Side-chain preferences of a nanobody directed at a HigA antidote protein

A methionine projects from a helix of the target, a bacterial addiction module antidote protein of the HigA family, into a site where leucines and isoleucine lie among charged and polar residues. The binder is a 112-residue nanobody. Every structure and every effect on binding described here is a computational prediction, with no measurement behind it.

Target sequence: MIHEPLHPGEIIKELCINATGLTVTQVAKKLGVDRTTFSRLINGHAGISPEMAVRLSIALETPAAMWMNLQRDFDLYKAEKRRKKLRVEKITQAAA

Starting nanobody: EVQLVESGGGLVQAGGSLRLSCVASGIGANLDFMAWYRQPPGNERDWVATIIKNTLEYADSVKGRFTVSRDNAKNTLYLQMNSLEPEDTATYYCWDFLTGIWGQGTLVTVSS

Co-folded model of the target and the binder:
């Protein structure tokens, strides 16, 4: 099924806010970050950094790799949408 | 109280396929925040895949070979495993993020 991925911040919002009933301020405190830092993340104005992935992994008992994979897949999806607009030539014939 | 029961494990040759099921039961059971983990013999549990609402994510080692799906009418989460390799041998567990509840596990053995 073709599916446009949500920004990773929306996924965090679903799990940390919508599913728990906690406020943005409460979750930021639990993550040990500024409210503004967390707000930017869940509103799609920042991505998941490696440090944030570790913080989420501790707070939610999830692997940090899961969070980094979510961010990677989102970033690649966005970049691939622009594939036809990229001006790139092959470097080698063995690249296949 | 939510309970999770996995099934579908067994012995399969390398290159083969299996589909695992995780049936959730109990009042309030839903499949919006679930994961699959596996524990190879003598090792720690490793993350395999996650479903959060309609977003899926996989460990790099299984991406492209394993697919998570669910049937909300049956309260069942599935793990379709294709192109199985001996290193996929493990007990597979489903896990509910919100309740912290694990299933009992189902053993998958992949022979070379």
């Amino acid at each position: 099924m073709i599916h446009e991925p949500l920004h990773p911040g929306e996924i965090i919002k679903e799990l940390c806010i919508n599913a728990t009933g906690l406020t943005v301020t409460q979750v930021a405190k639990k993550l040990g970050v500024d409210r503004t830092t967390f707000s930017r993340l869940i509103n799609g104005h920042a991505g998941i950094s490696p440090e944030m992935a570790v913080r989420l992994s501790i707070a939610l008992e999830t692997p940090a790799a899961m969070w980094m994979n979510l961010q990677r897949d989102f970033d690649l999806y966005k970049a691939e949408k622009r594939r036809k607009k990229l001006r790139v030539e092959k470097i080698t014939q063995a690249a296949a | 109280e939510v309970q999770l029961v996995e099934s579908g494990g067994g012995l399969v040759q390398a290159g083969g396929s299996l589909r695992l099921s995780c049936v959730a039961s109990g009042i309030g059971a839903n499949l919006d925040f679930m994961a699959w983990y596996r524990q190879p013999p003598g090792n720690e549990r490793d993350w395999v895949a996650t479903i959060i609402k309609n977003t899926l994510e996989y460990a790099d080692s299984v991406k492209g070979r394993f697919t998570v799906s669910r049937d909300n009418a049956k309260n069942t989460l599935y793990l379709q495993m294709n192109s199985l390799e001996p290193e996929d041998t493990a007990t597979y567990y489903c896990w509910d993020f919100l309740t912290g509840i694990w299933g009992q596990g189902t053993l998958v053995t992949v022979s070379s």

Numbering is sequential along each chain and follows no antibody scheme. At the outset, the binder's CDR1 and CDR3 loops meet target Leu15 and Ala19, while CDR2 and the framework cover target Ile11, the methionine Met66 and their neighbours. Each trial modifies the incumbent, the best design so far. Replaced residues always belong to the binder, and the residues they touch to the target.

1. Three CDR2 residues change: Ile52 to Leu, Asn54 to Arg and Thr55 to Gln. Ile52 and Thr55 rest on target Ile11, while Asn54 has no stable partner. The change is predicted to be neutral for binding, and the starting design stays. Leu52 adds Met66 and Leu70, Arg54 reaches Leu6 and the Glu4 backbone, and Gln55 adds Pro5 and Leu70. The framework's salt bridges to target Arg72 and Asp73 disappear, perhaps offsetting these gains.

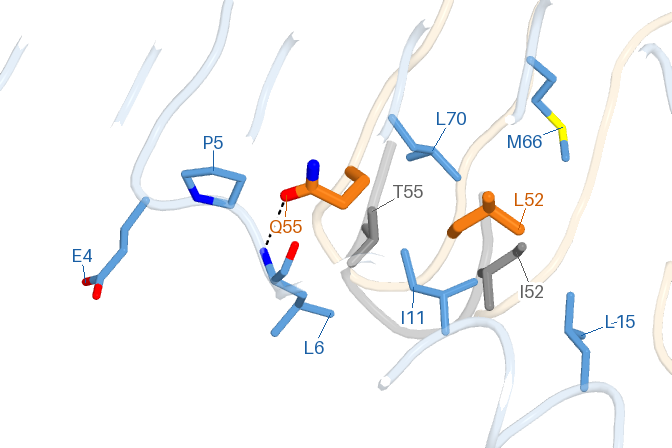
Thr55 to Gln and Ile52 to Leu near target Pro5, Ile11, Met66 and Leu70, with old side chains gray, new ones orange and target residues blue. These views use one predicted model apiece and draw its polar contacts as dashes; only those that persist from model to model count as bonds in the text.

2. Thr55 to Gln is combined with Phe97 to Met and Gly100 to Arg in CDR3. Thr55 touches Ile11, Phe97 lies against Leu15, Thr62 and Met66, and Gly100 makes no lasting contact. If tested, this variant is expected to come out ahead, and it becomes the incumbent. Gln55 meets Pro5 and hydrogen-bonds to the Leu6 backbone, Met97 retains Leu15 and Met66, and Arg100 touches Leu60 and pairs with Glu61. Binder Tyr37 and Trp95 also join the interface. The broader footprint may outweigh the salt bridges lost elsewhere, though no single replacement can be credited.

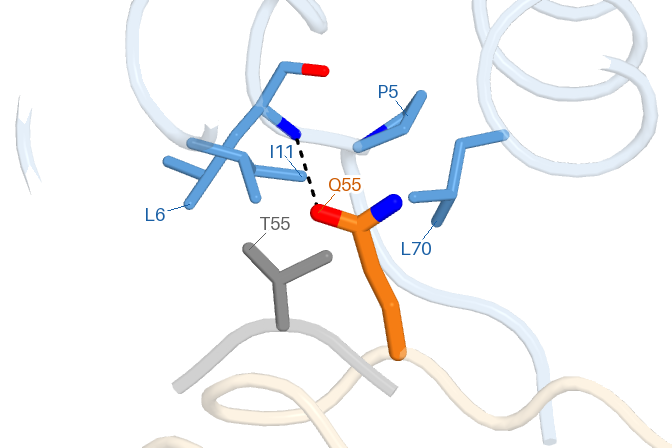
Thr55 to Gln with target Pro5, Leu6, Ile11 and Leu70.

3. Asn54 to Arg is tried alone, at a position that now touches target His3. It appears inconsequential for predicted binding and is not retained. Arginine keeps the contact and adds a hydrogen bond to His3, which may be worth little so near the chain's end, where water probably competes.

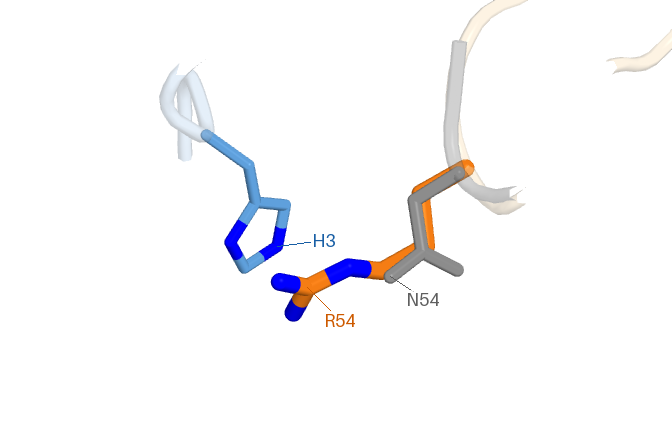
Asn54 to Arg beside target His3.

4. Arg100 to Lys alters the residue that lies on Leu60 and forms a salt bridge with Glu61. Probably, it leaves the modelled binder holding the target just as tightly, so arginine stays. Lysine hydrogen-bonds to the Leu60 backbone instead, suggesting that the salt bridge is replaceable.

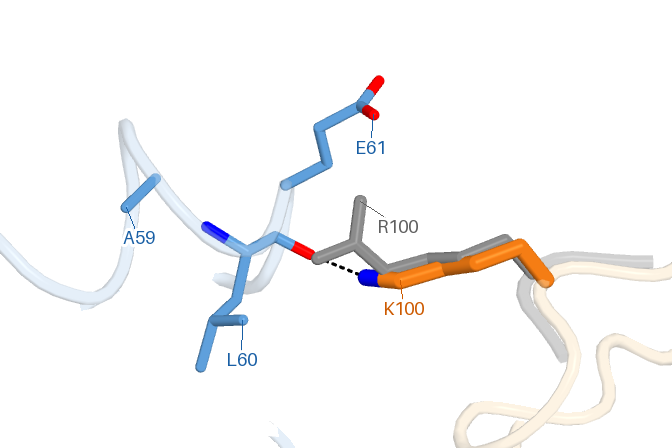
Arg100 to Lys with target Ala59, Leu60 and Glu61.

5. Phe33 to Gln in CDR1 accompanies Leu56 to Phe in CDR2 and Arg100 to Gly. Phe33 covers Ile11, Glu14 and Leu15, Leu56 grazes Asp73, and Arg100 engages Leu60 and Glu61. The change is predicted to hurt binding severely and is discarded. No reliable complex emerges, so there are no new contacts to interpret. Exchanging an aromatic ring for a polar amide over hydrophobic residues is a plausible cause, but it is not isolated.

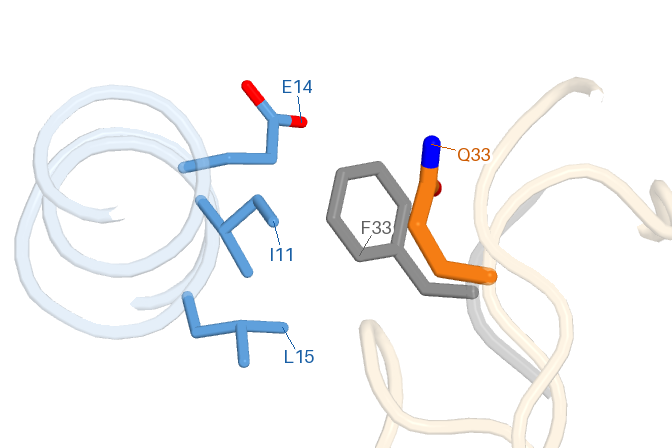
Phe33 to Gln with target Ile11, Glu14 and Leu15.

6. The replacements are Asn54 to Asp, Leu56 to Val, Leu98 to Val and Arg100 to His. The old residues touch, respectively, His3, Asp73 (faintly), Leu15 with Ala19, and Leu60 with Glu61. In a test, the variant is expected to finish level with the incumbent, which stands. Asp54 and Val56 lack steady partners, Val98 in CDR3 only brushes Leu15 and Ala19, and His100 keeps both neighbours, hydrogen-bonding to Glu61. The weakened contacts are presumably peripheral.

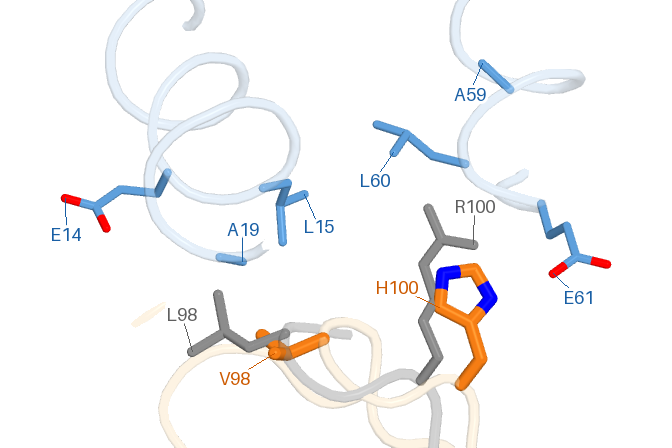
Arg100 to His and Leu98 to Val with target Leu15, Ala19, Leu60 and Glu61.

7. Phe33 to Glu, Asn54 to Gly, Glu57 to Asp and Arg100 to Ala are made together. Phe33 covers Ile11, Glu14 and Leu15, Asn54 meets His3, and Arg100 pairs with Glu61. Glu57, in CDR2, lies across Asn69 and Leu70, attracted to Arg72 but close to the like-charged Asp73. The set appears strongly detrimental to predicted binding and is dropped. The binder's placement becomes uncertain. Glu33 would bring a negative charge beside target Glu14, although the shortened side chains may also contribute.

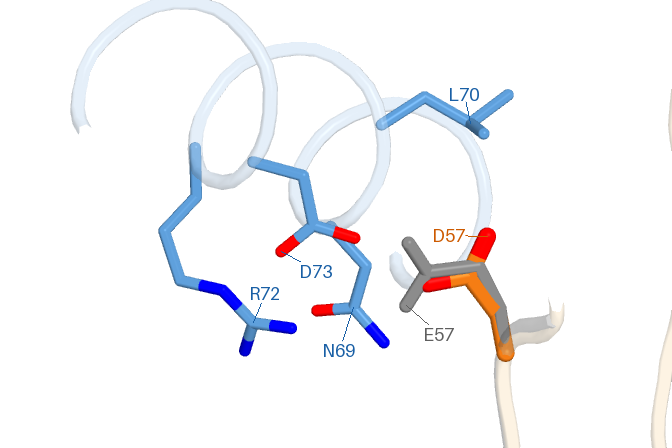
Glu57 to Asp with target Asn69, Leu70, Arg72 and Asp73, the variant superimposed on the incumbent's pose.

8. Phe33 to Leu is the sole replacement, exchanging the ring on Ile11, Glu14 and Leu15 for a branched hydrocarbon. It probably leaves the binder less tightly attached in the model, and phenylalanine stays. Leucine scarcely reaches Glu14 and Leu15, and binder Tyr37 loses its hydrogen bond to the Glu61 backbone. Hydrophobicity alone thus seems insufficient; the ring's breadth probably matters too.

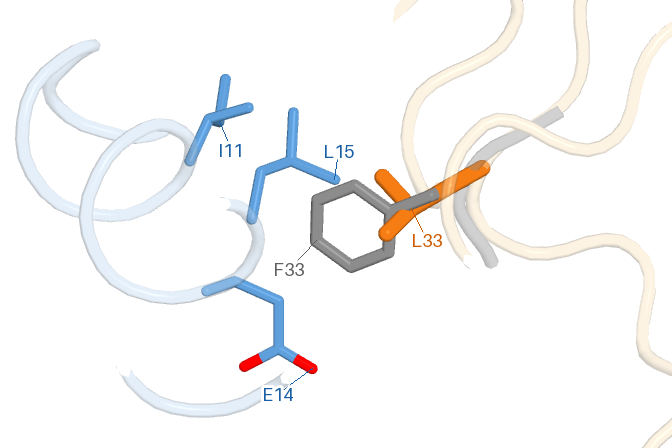
Phe33 to Leu with target Ile11, Glu14 and Leu15.

9. Ile52 to Arg changes a side chain seated against Ile11 and Leu70. The change is computed to hurt binding greatly and is rejected. No dependable binding arrangement is found. The likely reason is that a long, charged side chain cannot settle among these nonpolar residues without a costly loss of hydration.

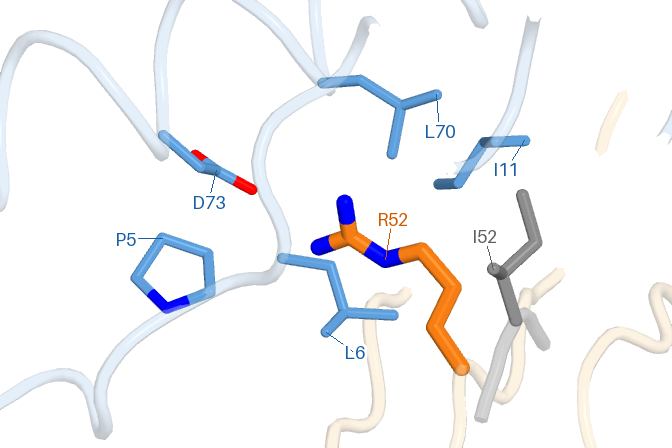
Ile52 to Arg with target Pro5, Leu6, Ile11, Leu70 and Asp73.

10. CDR2 receives Thr50 to Phe, Asn54 to Arg, Leu56 to Ser and Glu57 to Val. Thr50 touches Met66, Asn54 touches His3, Leu56 skims Asp73, and Glu57 spans Asn69 and Leu70 while pairing with Arg72. If tested, the combination is expected to surpass the incumbent, and all four replacements are carried forward. Phe50 covers Pro63 and Met66, while Val57 meets Met66, Asn69 and Leu70 without placing a charge near Asp73. Arg54 reaches Leu6 and the Glu4 backbone, and Ser56 remains marginal. Better nonpolar enclosure of Met66, which binder Ile52 now also touches, may explain the gain, though the contributions cannot be separated.

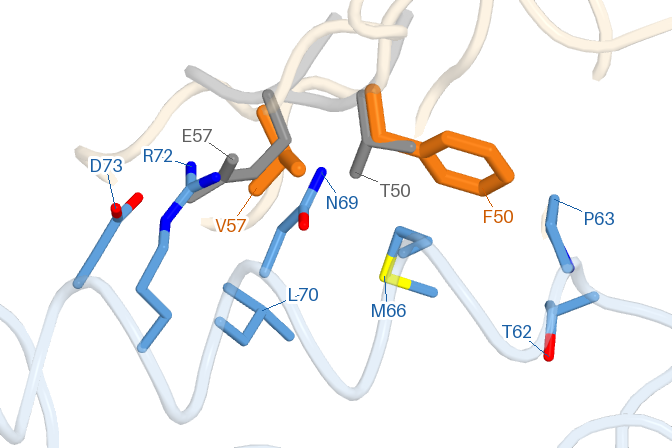
Glu57 to Val and Thr50 to Phe with target Pro63, Met66, Asn69, Leu70 and Arg72.

11. The next set is Phe33 to Arg, Ile52 to Val, Gln55 to Ile and Arg100 to Ile. Phe33 rests on Glu14 and Leu15, Ile52 on Ile11, Met66 and Leu70, and Arg100 on Leu60 and Glu61; Gln55 meets Pro5 and bonds to the Leu6 backbone. The set appears highly detrimental to computed binding and is abandoned, with no trustworthy complex to inspect. Loss of the ring is again a suspect, even with a charge complementary to Glu14, but Val52 is also smaller and Ile55 has no side-chain hydrogen bond to offer.

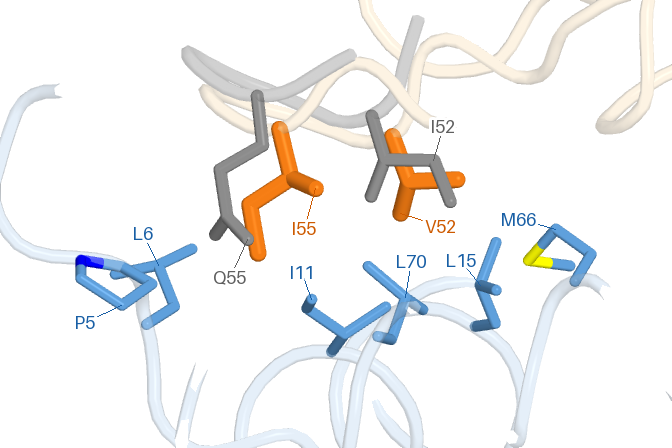
Ile52 to Val and Gln55 to Ile near target Pro5, Ile11, Met66 and Leu70, the variant overlaid on the incumbent's pose.

12. Ile52 to Leu is made alone, amid Ile11, Met66 and Leu70. Probably, it leaves the modelled binder gripping the target more tightly, and it is adopted. Leucine has the same partners, but binder Trp47 and Asp60 gain contact with target Asn69, and Gln55 with Ile11. Moving the branch point outward may let the surfaces seat better. Trial 1 included this replacement without a net gain, so the benefit may depend on its surroundings.

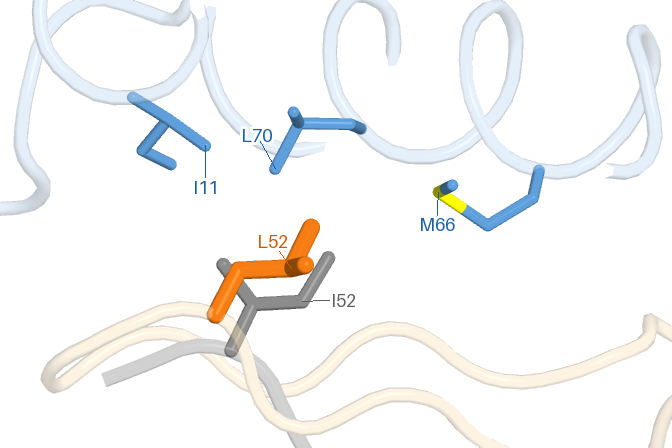
Ile52 to Leu with target Ile11, Met66 and Leu70.

13. Arg100 to Val changes the salt-bridge partner of Glu61. The change is predicted to be neutral for binding, and arginine remains. Valine hardly touches Glu61, and binder Met97 leaves Thr62 and Trp67, while binder Lys53 and Leu98 pick up Glu14 and Ala19. The charge pair evidently contributes little that cannot be made up elsewhere.

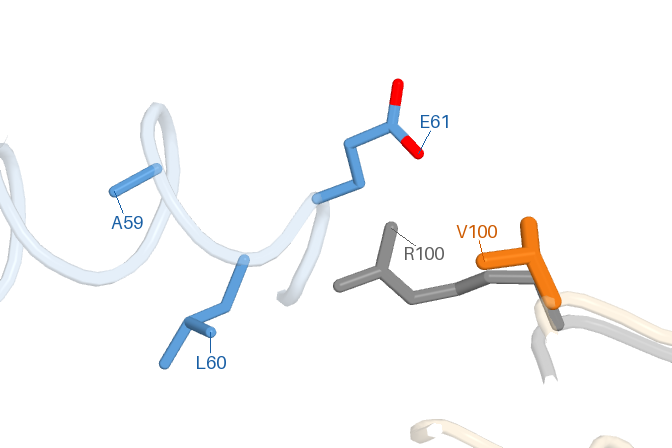
Arg100 to Val with target Ala59, Leu60 and Glu61.

14. Tyr58 to Phe removes a hydroxyl from a CDR2 residue whose backbone hydrogen-bonds to Asn69. If tested, it is expected to come out level, so the incumbent is unchanged. The bond persists, as befits an interaction that makes no use of the side chain.

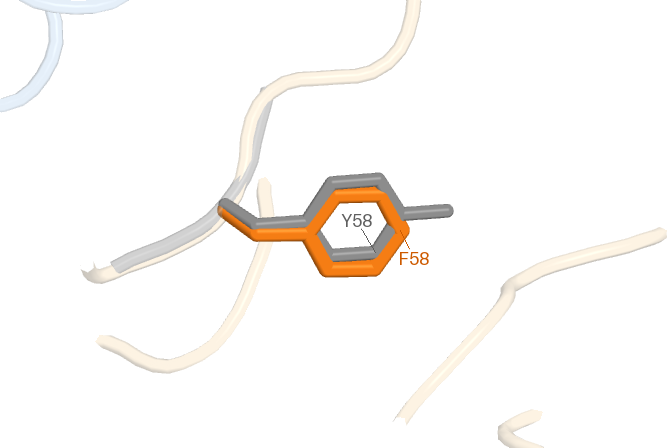
Tyr58 to Phe, with no target residue near enough to be drawn.

15. Leu52 to Phe and Val57 to Thr are joined by Arg54 to Asn and Arg100 to Lys. Leu52 and Val57 share Met66 and Leu70, and also touch Ile11 and Asn69, respectively. Arg54 engages His3, Glu4 and Leu6, and Arg100 pairs with Glu61. The set appears detrimental to predicted binding and is not kept. Phe52 retains its partners, Thr57 trades Asn69 for a hydrogen bond to Asp73, Asn54 disengages and Lys100 merely touches Glu61. Since positions 54 and 100 tolerated these residues earlier, bulk at 52 or polarity at 57 is the likelier cause.

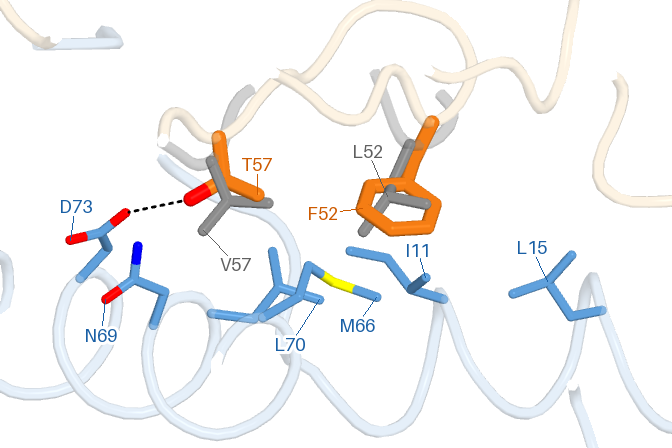
Leu52 to Phe and Val57 to Thr with target Ile11, Met66, Asn69, Leu70 and Asp73.

16. Phe33 to Asp, Leu52 to Ile and Val57 to Gln alter the ring on Glu14 and Leu15 and both aliphatic residues on Met66 and Leu70. They probably leave the binder far less tightly bound in the model, and none is retained. Asp33 and binder Asp32 both lie near the like-charged Glu14. Ile52 keeps its partners and Gln57 hydrogen-bonds to Asn69 and the Met66 backbone, but binder Trp47 loses Ala65, Met66 and Asn69. Repulsion and lost packing plausibly outweigh the new bonds.

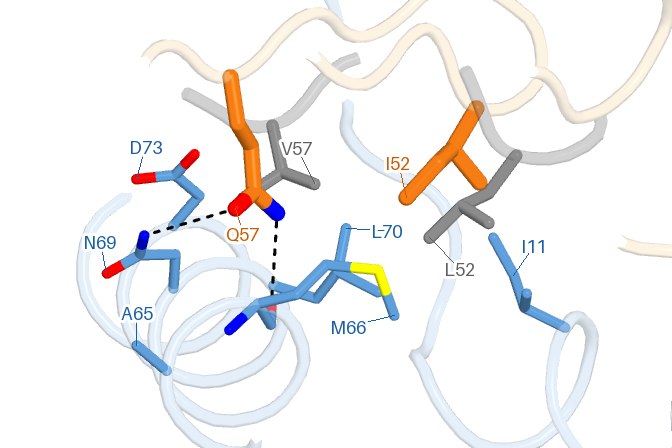
Val57 to Gln and Leu52 to Ile with target Ile11, Met66, Asn69 and Leu70.

17. Lys53 to Leu in CDR2 accompanies Met97 to His and Arg100 to Leu. Lys53 touches Leu6, Met97 lies against Leu15, Thr62 and Trp67, and Arg100 pairs with Glu61. The change is computed to be neutral for binding, and the incumbent stands. Leu53 adds Glu14, His97 keeps Leu15 and bonds to the Leu60 backbone, and Leu100 only grazes Glu61. Gains and losses seem to balance.

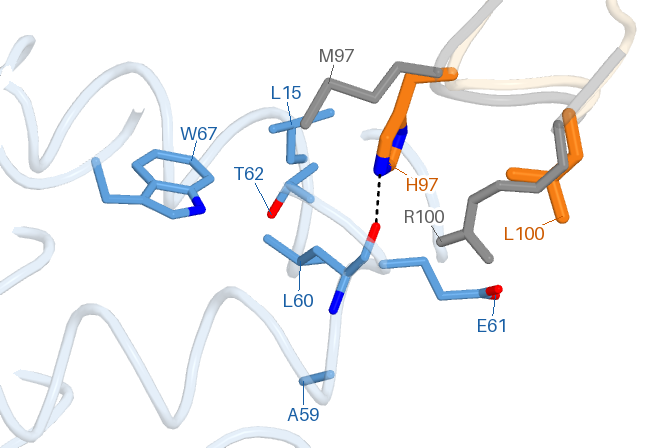
Met97 to His and Arg100 to Leu with target Leu15, Leu60, Glu61, Thr62 and Trp67.

The best design is that of trial 12, whose predicted binding far exceeds that of the start and whose interface is modelled with confidence. It carries Phe50, Leu52, Arg54, Gln55, Ser56, Val57, Met97 and Arg100.

Final nanobody: EVQLVESGGGLVQAGGSLRLSCVASGIGANLDFMAWYRQPPGNERDWVAFILKRQSVYADSVKGRFTVSRDNAKNTLYLQMNSLEPEDTATYYCWDMLTRIWGQGTLVTVSS

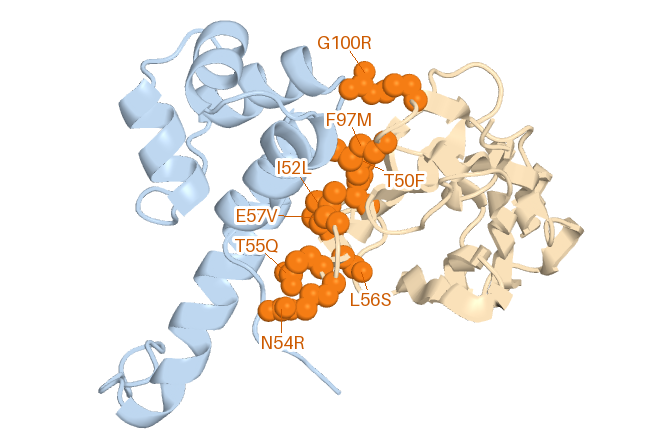
The final complex, with the target pale blue, the binder pale orange and side chains that differ from the start as orange spheres.

For this target, the predictions favor a close nonpolar fit over Ile11, Leu15, Pro63, Met66 and Leu70. The clearest evidence is for phenylalanine at binder position 33 and leucine at 52. Phe50 and Val57, supported only as part of a group, surround target Met66 together with framework Trp47. Gln55 supplies an amide for the target's Leu6 backbone, and Met97 covers Leu15, though neither is shown to be essential. Binder positions 54, 56 and 100 accept varied side chains, and the hydroxyl at 58 is dispensable. The predictions argue against removing the ring at 33, especially for an acid beside target Glu14, and against arginine at 52. More tentatively, they disfavor trading nonpolar packing at 57 for hydrogen bonds.